# Side-chain replacements in a minibinder against a PqqD family protein

The target is a PqqD family protein from Halobacteria: MGNGDELPGTAVIVATDDQLATTVDDETVLLQTDTGTYYGFNEVAARVWDVVQEATTVTEVVETIRAEYDVDASQCRRDVESILHEMEAADLVRIDLEPATAD

The starting design is a 74-residue minibinder: NPPSSDNLSKKEKKQLEVLLDKLLAKGITDAVELFLSFVDIAEKLDVSFGDMMVFVDENYPEFRKVYIGYKVKN

Co-folded model of the target and the binder:
Amino acid sequence: MGNGDELPGTAVIVATDDQLATTVDDETVLLQTDTGTYYGFNEVAARVWDVVQEATTVTEVVETIRAEYDVDASQCRRDVESILHEMEAADLVRIDLEPATAD
Amino acid sequence: NPPSSDNLSKKEKKQLEVLLDKLLAKGITDAVELFLSFVDIAEKLDVSFGDMMVFVDENYPEFRKVYIGYKVKN
């Protein structure tokens, strides 16, 4: 079911600098160095993580995942938004809802 | 399938105990060093990092002095 935490497609996502990431047996694993918390990513979350290593819009993340998986567009969008919110809550990414330049 | 220590065989659990006991005895206080040590163990034994970390959380709470916990991201 939808959760109501929609992100505008123009929101910009970028990974923070506070992690170490590596691959173990096809698992992507991370340490968030500020908190000392370890994370393991499933395949889709690992792909989202790769995409946001450069500043990327929500629309661009969703379209990248849709291009690689044969999934319903609205379900893909909800799944990506859920992943991004979890990453933000873990301080793995920053989400800029209003990326327009100043003034 | 979610990570679980039940995904590890009895042989793998015994191998983990040997290596984790040695790791604990090193007294590592740095989270990066500990993380990399866990990665090395999982690679050496060819076990899932996530399954191993559930085993660690269940059987080696002493490492919590250095790291907060392990979480799986969907």

The site lies mainly on the target's strands. The binder's second and third helices cover a largely nonpolar surface that includes target Leu20, Val24, Val29, Leu31 and Tyr38, while its C-terminal segment pairs with the target backbone between Gly36 and Asn42.

All structures and binding changes here are computed, not measured. Each variant is compared with the parent sequence, meaning the best design up to that point.

## Glycine 69 to isoleucine

Replacing binder glycine 69 with isoleucine gives a predicted loss. The glycine sits in a loop and forms a backbone hydrogen bond with target Tyr38, whereas the variant cannot be placed reliably on the target. A branched side chain may disfavor the backbone shape this bond needs.

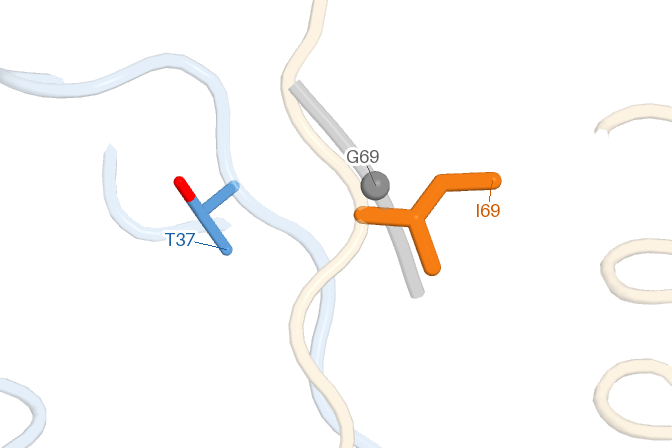
Glycine 69 to isoleucine near target Thr37, with the old residue in gray, the new in orange and the target's in blue. Dashes in these pictures mark polar contacts in a single prediction; some don't hold up in repeat predictions, and the text doesn't count them.

## Valine 32 to tyrosine

With valine 32 changed to tyrosine, the design is predicted to bind worse. Valine rests against target Leu31 from the binder's second helix. The much larger ring may not fit there, although the modelled complex is too uncertain to show a clash.

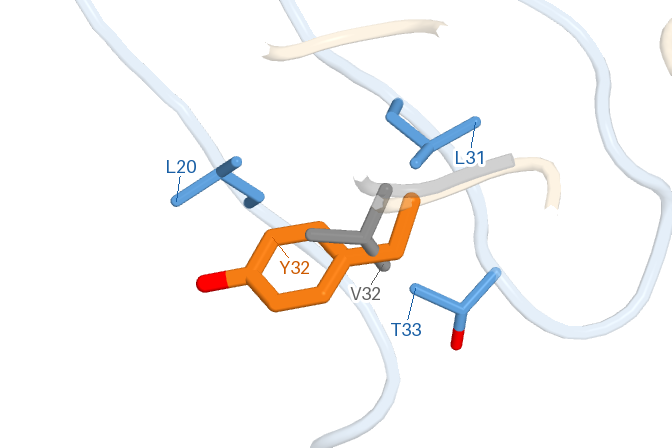
Valine 32 to tyrosine, with target Leu20, Leu31 and Thr33.

## Lysine 71 to leucine

Predicted affinity decreases when binder lysine 71 becomes leucine. This strand residue lies against target Thr37 and Tyr39 and pairs with the backbone of Tyr38 and Gly40. Leucine's contacts are unresolved, but lysine's flexibility and positive charge may better suit this acidic target.

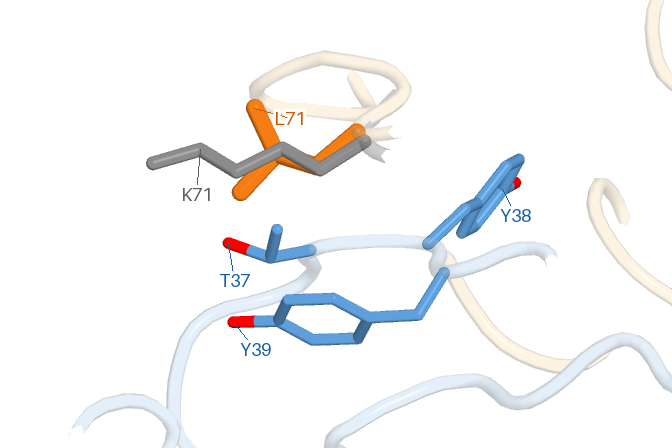
Lysine 71 to leucine, with target Thr37, Tyr38 and Tyr39.

## Phenylalanine 38 to leucine

The replacement of binder phenylalanine 38 with leucine is inferior by the score. The phenylalanine, in the second helix, meets the target's Tyr38. No dependable arrangement emerges for the variant, so the contacts leave the cause open.

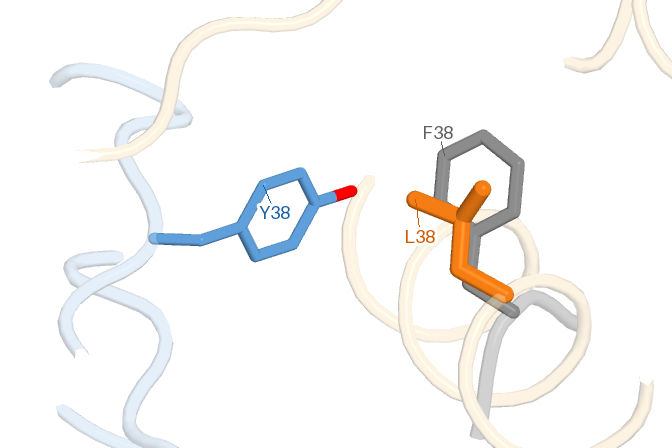
Binder phenylalanine 38 to leucine, beside target Tyr38.

## Alanine 42 to glutamate

Changing alanine 42 to glutamate produces a large predicted loss. Alanine, also in the binder's second helix, only grazes target Val24, and the variant has no trustworthy docked position. A carboxylate is plausibly unwelcome beside that nonpolar residue and the target's acidic Asp25.

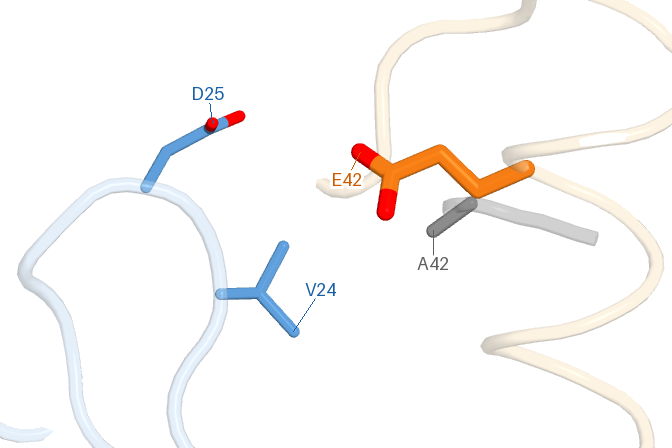
Alanine 42 to glutamate, with target Val24 and Asp25.

## Phenylalanine 49 to tryptophan

The modelled interface deteriorates on changing phenylalanine 49 to tryptophan. From the binder's third helix, phenylalanine contacts target Val24 and Val29 while its backbone hydrogen-bonds to Glu27. Tryptophan may be too bulky here, though its placement is uncertain.

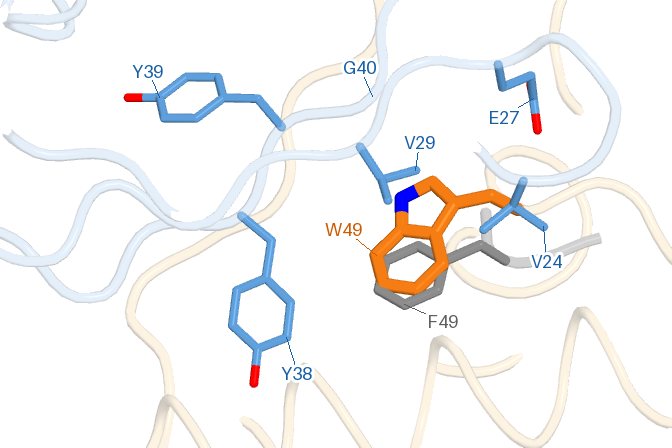
Phenylalanine 49 to tryptophan, with target residues including Val24, Glu27, Val29 and Tyr38.

## Leucine 34 to aspartate

A variant changing binder leucine 34 to aspartate is predicted to bind worse. Leucine has only marginal contact with target Tyr38, and the new complex cannot be modelled with confidence. Aspartate, a poor helix former, may unsettle the second helix. The starting design remains the parent sequence.

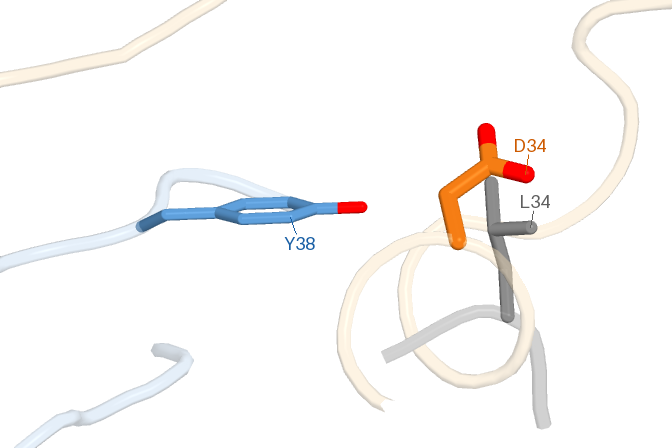
Leucine 34 to aspartate, near target Tyr38.

## Lysine 73 to isoleucine

Changing binder lysine 73 to isoleucine produces a large predicted gain. Both residues lie against target Tyr39 and Phe41 and form backbone hydrogen bonds with Gly40 and Asn42, but isoleucine also reaches Glu86 and Met87 on a target helix. Its branched, nonpolar side chain favors strands and probably fills the space between the target's strand and helix better. This variant becomes the parent sequence.

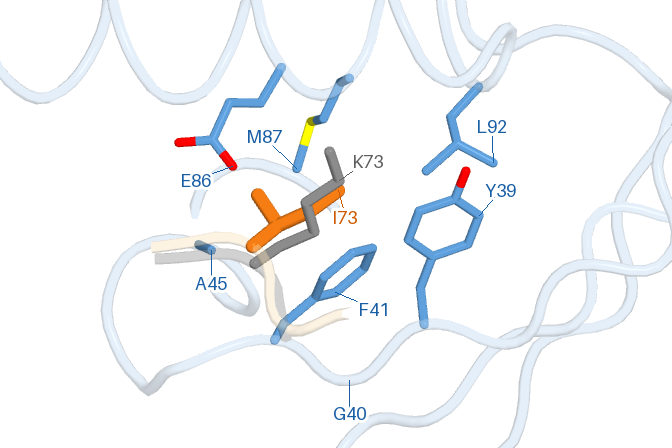
Lysine 73 to isoleucine, with target residues including Tyr39, Phe41, Glu86 and Met87.

## Alanine 31 to asparagine

Predicted affinity increases when binder alanine 31 becomes asparagine. Alanine's backbone, in the second helix, hydrogen-bonds to target Tyr38; asparagine only brushes target Leu31, Gly36 and Tyr38. Elsewhere, binder Phe49 gains contact with target Tyr38. The light local contacts do not explain the gain, which may involve a small shift of the helices. The replacement is carried forward.

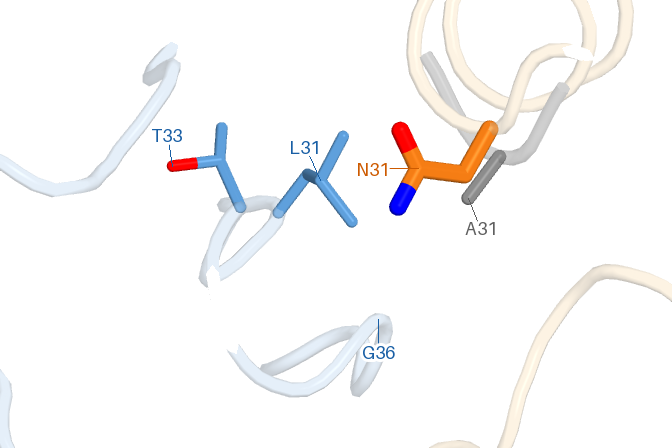
Alanine 31 to asparagine, with target Leu31, Thr33 and Gly36.

## Isoleucine 68 to asparagine

The modelled interface improves with the change of isoleucine 68 to asparagine. In this binder loop, isoleucine touches target Gly36 and Thr37 and pairs with the Gly36 backbone. Asparagine keeps the Gly36 interactions and adds hydrogen bonds to the Thr35 backbone and, through its own backbone, to Thr37. A polar amide seems to suit this edge of the site, even though binder Glu43 loosens its contact with target Val24. Asn68 joins Asn31 and Ile73 in the parent sequence.

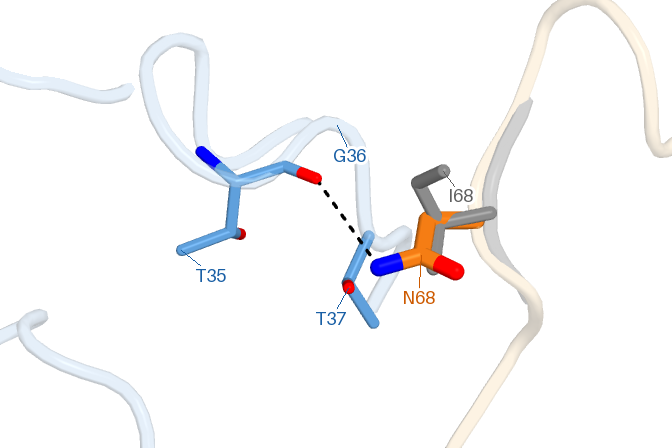
Isoleucine 68 to asparagine, with target Thr35, Gly36 and Thr37.

## Phenylalanine 38 to leucine in the current parent

Made in this background, the change of binder phenylalanine 38 to leucine leaves predicted affinity about the same. Either side chain rests against target Tyr38, and phenylalanine stays. The same replacement gives a predicted loss in the starting design, so the intervening changes may make the interface less dependent on this ring.

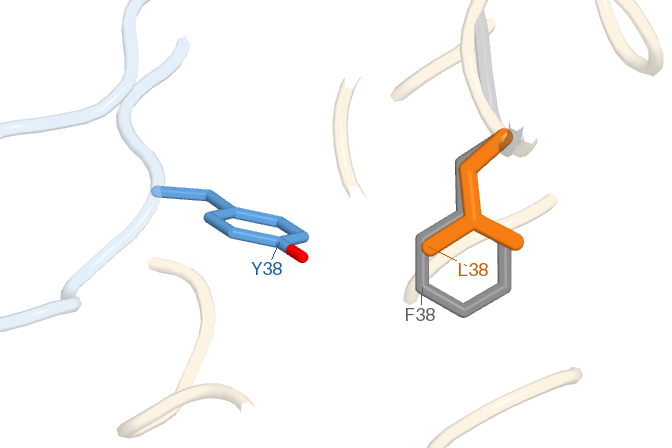
Binder phenylalanine 38 to leucine, next to target Tyr38.

## Serine 48 to arginine

Replacing binder serine 48 with arginine makes little difference by the score. The loop serine hydrogen-bonds to target Glu27, which arginine scarcely reaches. Attraction between opposite charges may offset the lost bond, but no salt bridge appears. Serine is retained.

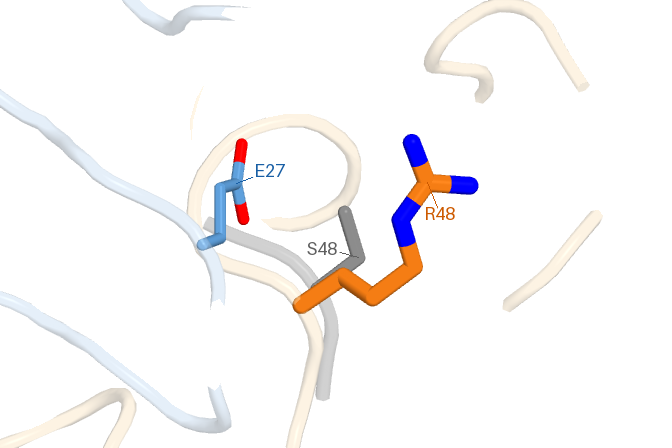
Serine 48 to arginine, beside target Glu27.

## Phenylalanine 35 to glycine

Predicted affinity decreases sharply when binder phenylalanine 35 becomes glycine. The ring spans target Leu20, Thr22, Val29, Leu30, Leu31 and Tyr38; glycine keeps only the backbone hydrogen bond to Tyr38. Neighboring contacts rearrange, and binder Asn31 loses the hydrogen bonds it makes in the current parent to target Gly36 and Tyr38. New contacts from binder Val32, Leu36 and Glu43 apparently cannot make up for the missing ring, and glycine may also weaken the helix. Phenylalanine stays.

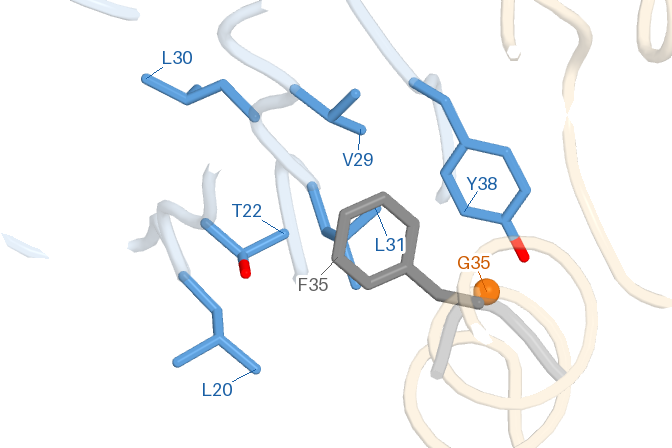
Phenylalanine 35 to glycine, with target Leu20, Thr22, Val29, Leu30, Leu31 and Tyr38.

## Glutamate 43 to aspartate

Shortening binder glutamate 43 to aspartate brings neither a predicted gain nor a loss. Glutamate skims target Thr23 and Val24 from the second helix, and aspartate skims only Val24. With the charge preserved and contact so light, little seems to be at stake. The parent sequence is unchanged.

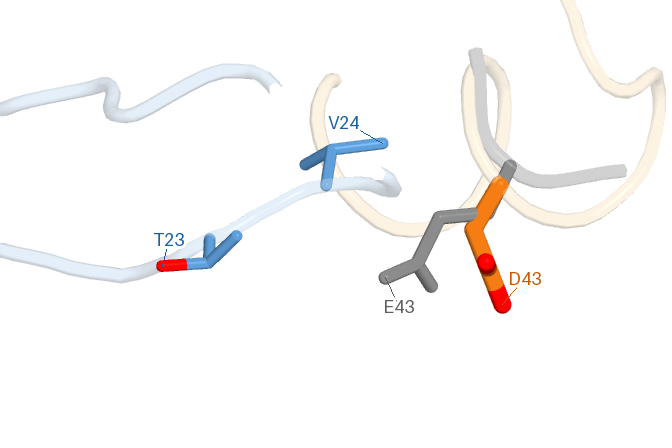
Glutamate 43 to aspartate, with target Thr23 and Val24.

## Phenylalanine 38 to tyrosine

With binder phenylalanine 38 changed to tyrosine, the design is predicted to bind about as well as its parent. The ring still meets target Tyr38. Binder Asn31 gains contact with target Leu31, while binder Asn68 loses its bond to target Thr35. The added hydroxyl offers no evident advantage and is not kept.

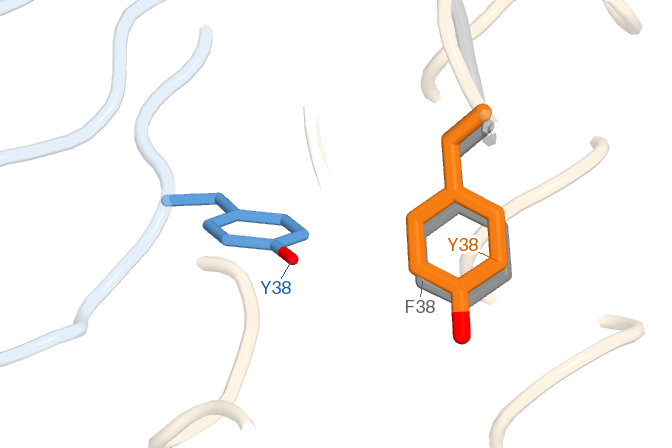
Binder phenylalanine 38 to tyrosine, beside target Tyr38.

## Valine 32 to alanine

The change of binder valine 32 to alanine is essentially neutral by the score. Valine's packing against target Leu31 gives way to glancing contacts with Leu20 and Leu31. Binder Asn31 and Glu43 settle against target Leu31 and Val24, respectively, perhaps compensating. Together with the tyrosine variant, made in a different parent, this suggests that the position tolerates shrinking better than enlargement. Valine is retained.

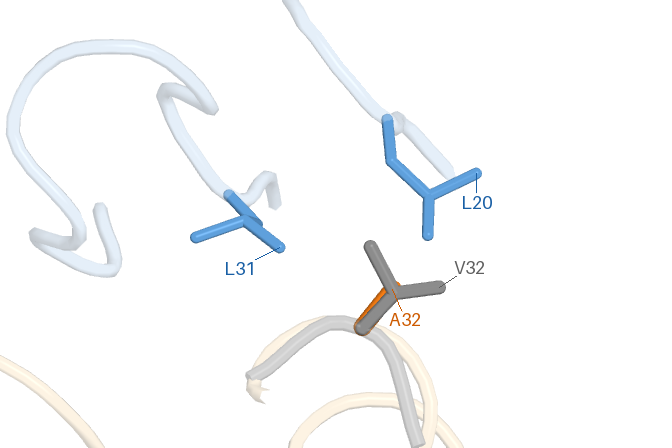
Valine 32 to alanine, with target Leu20 and Leu31.

## What the target wants from a binder

The best design combines alanine 31 to asparagine, isoleucine 68 to asparagine and lysine 73 to isoleucine: NPPSSDNLSKKEKKQLEVLLDKLLAKGITDNVELFLSFVDIAEKLDVSFGDMMVFVDENYPEFRKVYNGYKVIN

It is predicted to bind far better than the starting design, and its interface is modelled with confidence.

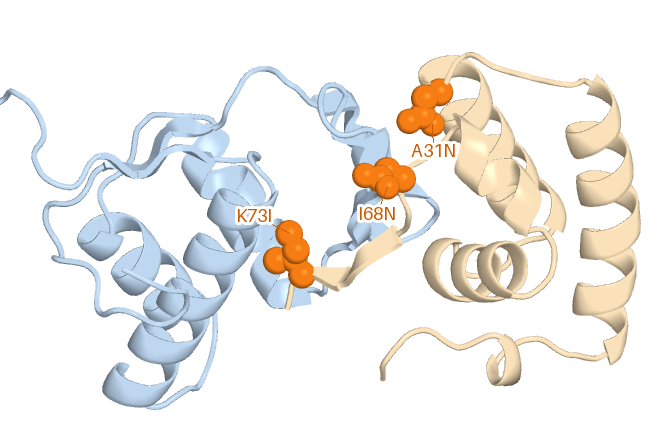
The final complex, with the target in pale blue, the binder in pale orange and the replaced side chains as orange spheres.

The predictions favor a binder that covers the target's nonpolar strand surface and pairs with its exposed backbone. Binder Phe35 supplies the central aromatic ring, supported by Phe49 and by position 38, where phenylalanine, leucine and tyrosine serve about equally in the final background. Binder residues 68, 69, 71 and 73 carry the backbone pairing, with a branched, nonpolar side chain favored at 73 to reach target Phe41 and Met87. Near target Gly36, the predictions prefer asparagine at binder positions 31 and 68, both of which form hydrogen bonds in the final model.

On the binder, they argue against removing the ring at 35. Judging from the starting background, they also disfavor extra bulk at 32, 49 or 69, acidic side chains at 34 or 42, and leucine in place of Lys71.